User: The target is a thioesterase domain-containing protein from a Gammaproteobacteria bacterium: MPQHSAQRLENYLPFKSMNIKVLELDELWQRVRILLPLEPQNLNPGGTMFGGAMSSLADPIAALACAKCFPDYTVWTKSLRVDFLRPGTDDLILQFDFPQDLRQEIEAVLTEKGSYTPRFSYGFYRADGTLCCQIGCEVAIRPADPDSHRLGFRNREA

The starting design is a 76-residue minibinder: SKYNYVRVLVKNKQTGKPEYAYLVIRNGKAKLFHSPGVEVEDAVKLLEKGKYDSPIPPDEETKKIIKKYIEEYKKQ

The predicted pose of the binder on its target:
């Protein structure tokens, strides 16, 4: 089952164009590890990792994890902050975690209020574990509307 | 463009908990991705014993690259 989701991510055209590789992806997206290779299509003019490639890979991750964890809701990325802390001089790994205490907090708010916009923090790391790029992401989680085609992801798309 | 990886489950000495390190094999080279608390020597010992997994079993060329990575590490 996790292998199917990994194949879908690798074949999603924007991600395929960056030649990413899913290294770890559990059933509920609680731990996500994705390689972003330093290759010509992902270079900025200075020969380091293109900020647009990092931004493009980071954008859907938290929202897709929320779609997996909260299948009765519609989710989308409301905002994405990308802080470029150190140059990406080699391949980078995206590291996203969705720990149980955060999931429980979100679930409680959703149960009480029916919607929530949690904030996630994750990033891109060098092979030795050095943080190169910090991601801040707000995910809108709203009641599912089966007739609405305007917004969001659903669990079936993860 | 297609490439593969193998992973090893290694104890992180800072947390005391097991976690994966990833040996990514691309363009004839291998590079180990790991948290700061995972020692490379521990990951290499597991690789040498064949105690790793991968979604696609490594072919003979990939096995040669893994062996070369281990040998180069040991020469340090």
């Amino acid at each position: 089952m996790p292998q199917h989701s990994a194949q879908r991510l690798e074949n999603y055209l924007p991600f395929k164009s960056m030649n990413i590789k899913v290294l770890e992806l559990d059933e509920l997206w609680q731990r996500v590890r994705i390689l972003l290779p330093l290759e010509p299509q992902n270079l900025n003019p200075g020969g380091t990792m293109f900020g647009g490639a990092m931004s493009s890979l980071a954008d859907p991750i938290a929202a897709l994890a929320c779609a997996k964890c909260f299948p009765d809701y519609t989710v989308w990325t409301k905002s994405l902050r990308v802080d470029f802390l150190r140059p990406g001089t080699d391949d980078l790994i995206l590291q996203f975690d969705f720990p149980q205490d955060l999931r429980q907090e979100i679930e409680a708010v959703l149960t009480e209020k029916g919607s929530y916009t949690p904030r996630f923090s994750y990033g891109f790391y060098r092979a030795d574990g050095t943080l190169c790029c910090q991601i801040g992401c707000e995910v809108a989680i709203r009641p599912a509307d089966p007739d609405s085609h305007r917004l969001g992801f659903r669990n079936r798309e993860a | 463009s297609k490439y593969n990886y193998v992973r090893v489950l290694v104890k992180n000495k800072q947390t005391g908990k097991p976690e994966y390190a990833y040996l990514v094999i691309r363009n004839g080279k291998a590079k180990l991705f790991h948290s700061p608390g995972v020692e490379v020597e521990d990951a290499v010992k597991l690789l040498e014993k064949g105690k790793y997994d991968s979604p696609i079993p490594p072919d003979e060329e990939t096995k040669k690259i893994i062996k070369k990575y281990i040998e180069e590490y040991k020469k340090q």

Where does it sit?

Advisor: Its three strands and nearby loops cover target strand residues including L23, L35 and I93, bordered by the target's acidic E24, E39, D90 and D91. All structures and outcomes here are computed predictions, not laboratory measurements.

User: Should the K31A mutant bind worse than the starting design?

Advisor: Yes, it is predicted to bind worse. Binder K31, on the third strand, forms salt bridges with target D90 and D91 and rests against A127. Alanine only grazes A127, so the lost charge pairing probably explains the drop.

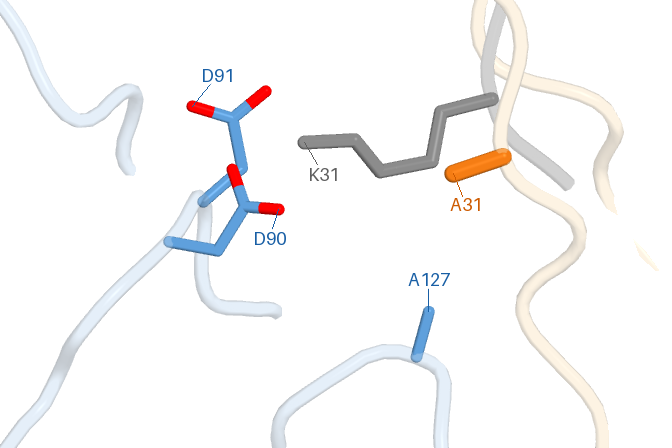
K31A beside target D90, D91 and A127, with the old side chain gray, the new one orange and target residues blue. Each close-up shows one of several predicted models, with close polar atoms joined by dashes; the text follows the consensus of the predictions, so the two can differ.

User: How does F33L affect recognition of the target?

Advisor: Predicted recognition suffers greatly. Binder F33, also on the third strand, nestles among target L35, D91, L92, I93, R126 and A127. With leucine, no reliable pose emerges, suggesting that hydrophobicity alone is insufficient here.

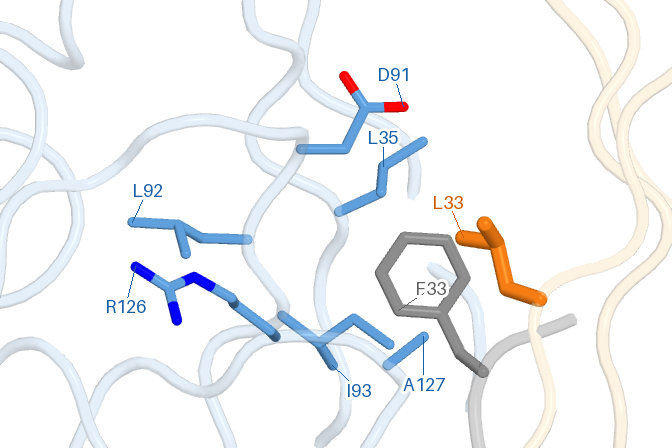
F33L with target L35, D91, L92, I93, R126 and A127.

User: What does K31E+P36K do to affinity?

Advisor: It sharply reduces predicted affinity. The binder loses K31's salt bridges and loop residue P36's contact with target G129. Its pose changes, and neither new residue holds a contact. Glutamate may be repelled by target D90 and D91.

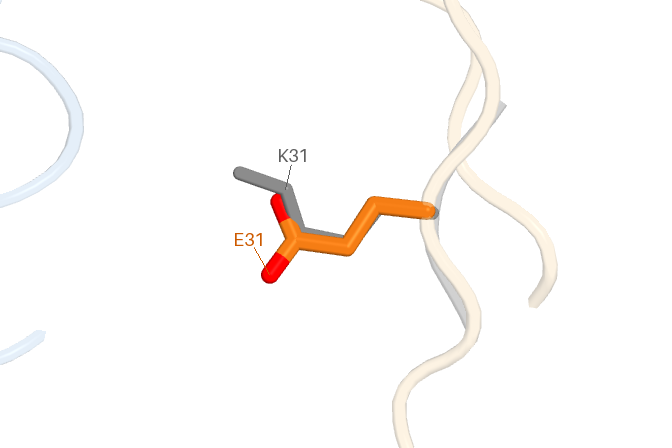
K31E, with the old binder overlaid on the new pose and no target residue near enough to draw.

User: What's F33G likely to do to binding?

Advisor: It is expected to diminish it greatly. Of the ring's target contacts, glycine retains only a brush with A127. Binder V24 and R26 also lose packing, and new contacts elsewhere apparently cannot make up for the empty space.

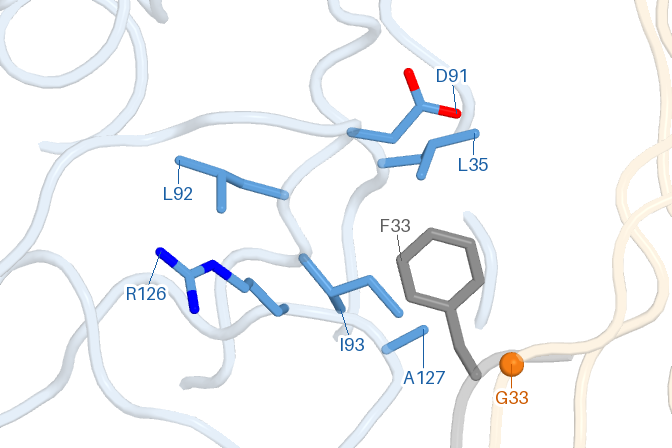
F33G amid target L35, D91, L92, I93, R126 and A127.

User: Should R7M+R26E bind worse than the current lead, the starting design?

Advisor: Yes, far worse in the prediction, with no dependable pose. Binder R7 only skims target L23 and E24, whereas R26, on the second strand, forms salt bridges with target E39 and D91. Reversing that charge is the likelier cause, though the substitutions are not separated.

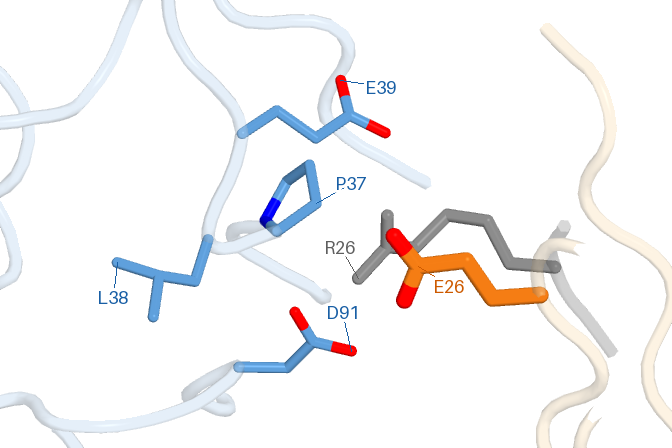
R26E near target P37, L38, E39 and D91.

User: What is the effect of K31E+L32M on recognition?

Advisor: Modelled recognition suffers badly. Binder K31's salt bridges and L32's faint contact with target A127 disappear, and in the altered pose neither replacement engages the target steadily.

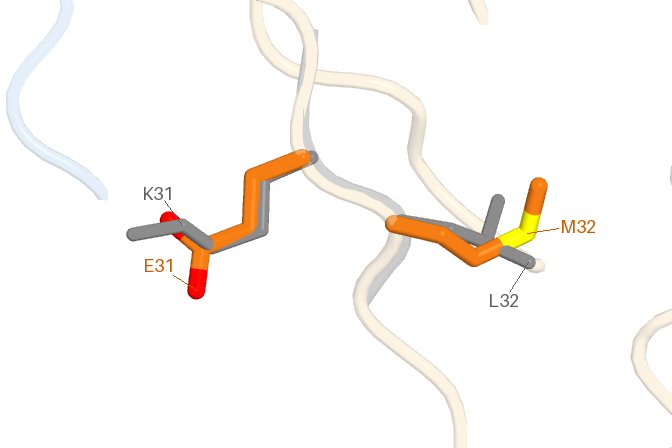
K31E+L32M, with the old binder overlaid on the new pose and no target residue within drawing range.

User: What does K31E alone do to affinity?

Advisor: It reduces predicted affinity. The salt bridges again vanish and the pose shifts. Together with K31A, this suggests that the target's aspartates favor a positive partner. Both double mutants containing K31E fare worse still, so P36K and L32M seem to add harm in that setting.

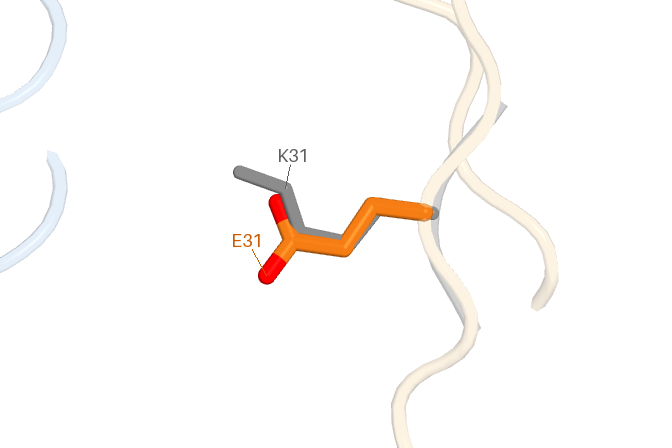
K31E, with the old binder superimposed on the new pose and no target residue close enough to show.

User: What's Y22F likely to do to binding?

Advisor: It is predicted to enhance it, and this mutant becomes the current lead. On the binder's second strand, phenylalanine keeps tyrosine's packing against target L23, E24, R33 and I93 but gives up the hydrogen bond to E24. Binder K31 also loses its bridge to target D91. Those losses don't explain the gain; perhaps this partly hydrophobic patch prefers a less polar ring.

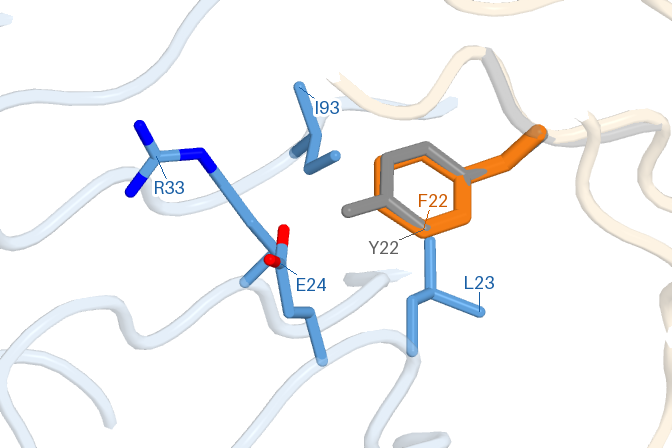
Y22F against target L23, E24, R33 and I93.

User: Should Y5F+K51E bind worse than the current lead?

Advisor: No, it is predicted to bind better, and both substitutions join Y22F in the current lead. On the binder's first strand, F5 trades tyrosine's hydrogen bonds to the backbone of target V22 and L23 for packing against V22, while still touching K21 and L23. Binder loop position 51 has no lasting contact either way. F5 is the more obvious contributor, but neither substitution is tested alone.

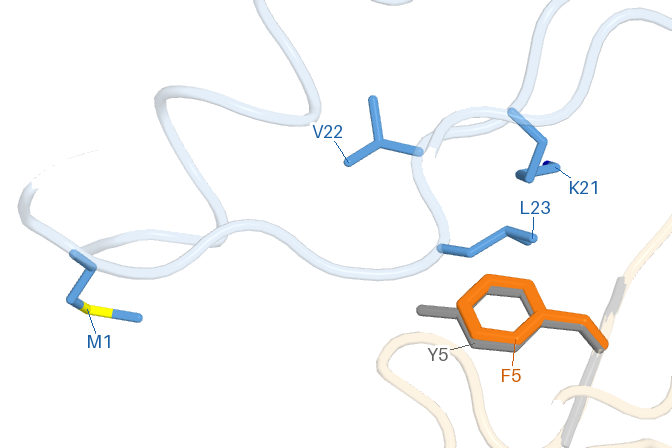
Y5F with target M1, K21, V22 and L23.

User: How does F33H affect recognition?

Advisor: Predicted recognition is essentially the same, so the current lead keeps F33. Histidine still lies against target D91, I93 and A127, though not L35 or R126, and binder H34 gains a backbone hydrogen bond to target G129. Given the leucine and glycine results, a flat aromatic ring appears to be what matters.

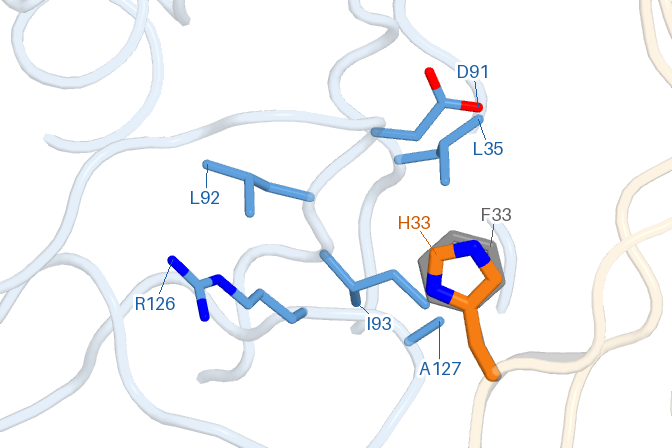
F33H among target L35, D91, L92, I93, R126 and A127.

User: What does F5Y+R7G do to affinity?

Advisor: It greatly reduces computed affinity. Tyrosine loses the packing against target V22, and glycine loses the hydrogen bond that binder R7 makes to target L23's backbone in the current lead. Glycine may also loosen the first strand, but each substitution's share is unclear.

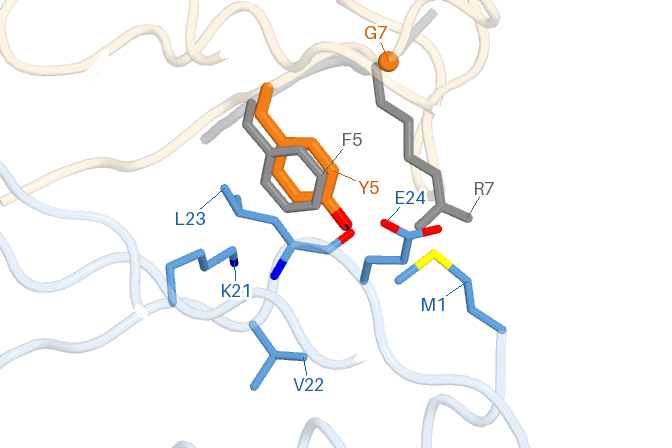
F5Y+R7G beside target M1, K21, V22, L23 and E24.

User: What's E19N+R26E likely to do to binding?

Advisor: It is expected to diminish it severely. Binder position 19 goes from grazing target R31 to hydrogen bonding with it, but E26 puts a negative charge beside target E39 and D91, where arginine forms salt bridges. Binder S1 and Y3 also lose hydrogen bonds. Repulsion would account for both mutants containing R26E.

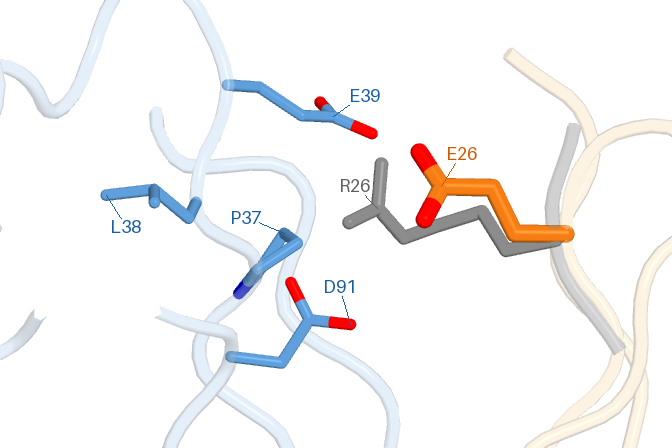
R26E alongside target P37, L38, E39 and D91.

User: Should F22L bind worse than the current lead?

Advisor: Yes, its predicted binding is far worse. Leucine reaches target L23 and R33 but loses E24 and I93, and binder Y3 and F5 shed contacts too. A broad ring, as in tyrosine or phenylalanine, seems necessary to span this patch.

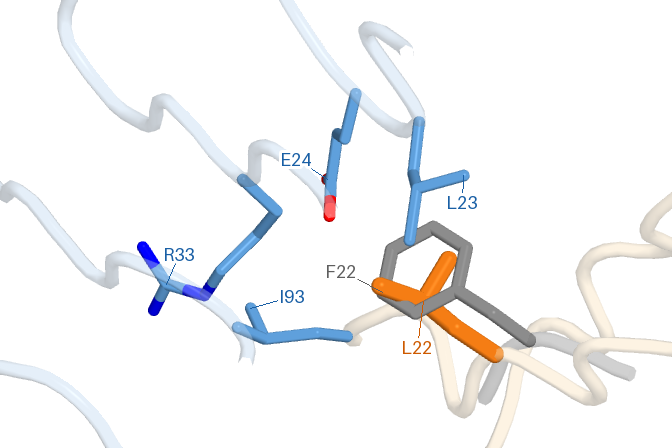
F22L with target L23, E24, R33 and I93.

User: What is the effect of S1R+V24Y on recognition?

Advisor: Modelled recognition suffers heavily. Binder position 1 loses its backbone hydrogen bond to target N19. On the second strand, tyrosine adds target K21 to valine's contacts with L23 and L35, but binder Y3 loses its hydrogen bonds to target N19 and K21. Either larger side chain might displace the binder's N-terminal loop.

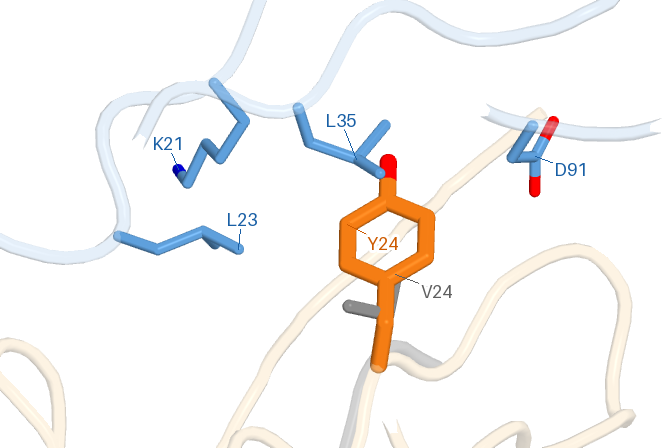
V24Y near target K21, L23, L35 and D91.

User: What does F5W+Y20E do to affinity?

Advisor: It lowers predicted affinity steeply. Tryptophan keeps target L23 but loses K21 and V22, perhaps because it is too bulky. On the binder's second strand, Y20's packing against target E24 gives way to two neighboring negative charges. Either change could be responsible.

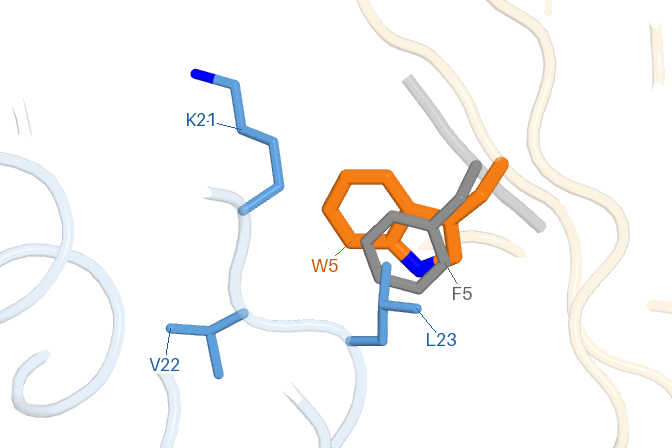
F5W beside target K21, V22 and L23.

User: What's P55A likely to do to binding?

Advisor: It is predicted to diminish it. Binder loop residue P55 leans on Q3 in a target helix, a contact alanine does not maintain. Binder Y3 and F5 also lose contacts, so proline's rigidity may help seat the binder.

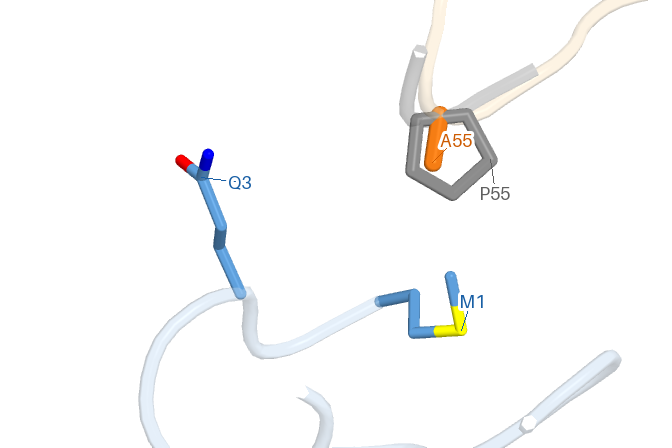
P55A with target M1 and Q3.

User: Should E19Q bind worse than the current lead?

Advisor: Yes, it is predicted to bind worse. Both side chains at this second-strand position only brush target R31, while binder P36 loses contact with target G129. The local contacts offer little explanation, though weaker attraction to R31 is possible.

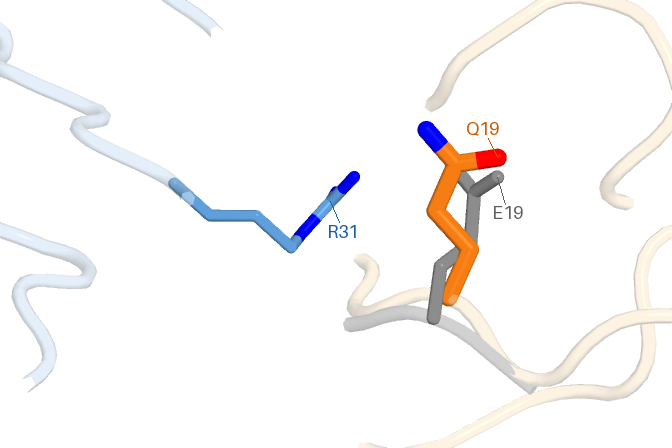
E19Q near target R31.

User: Which design is best overall?

Advisor: The one carrying Y5F+Y22F+K51E, which has a confidently modelled interface and is predicted to bind far better than the start: SKYNFVRVLVKNKQTGKPEYAFLVIRNGKAKLFHSPGVEVEDAVKLLEKGEYDSPIPPDEETKKIIKKYIEEYKKQ

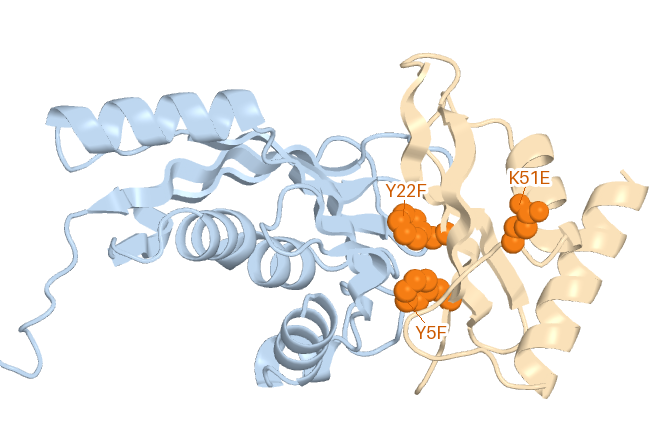
The final complex, with the target pale blue, the binder pale orange and side chains that differ from the start as orange spheres.

User: What does this target want from a binder?

Advisor: The predictions favor aromatic rings over its hydrophobic strand residues: binder F22 across target L23 and I93, and phenylalanine or histidine at binder position 33, against target I93 and A127. Phenylalanine beats tyrosine at binder position 22 and possibly at 5, while binder V24 covers target L23 and L35.

They also favor positive charges facing the acidic loops, with binder R26 beside target E39 and D91, and binder K31 beside target D90. Binder S1, Y3, R7 and H34 add hydrogen bonds, and Y20, P36 and P55 add packing.

The predictions argue against leucine at binder position 22, leucine or glycine at 33, removing or reversing K31's charge, and the P55A and E19Q substitutions. Glutamate at binder position 20 or 26, glycine at 7 and bulkier residues at 1, 5 or 24 also look unfavorable, although that evidence comes only from paired substitutions.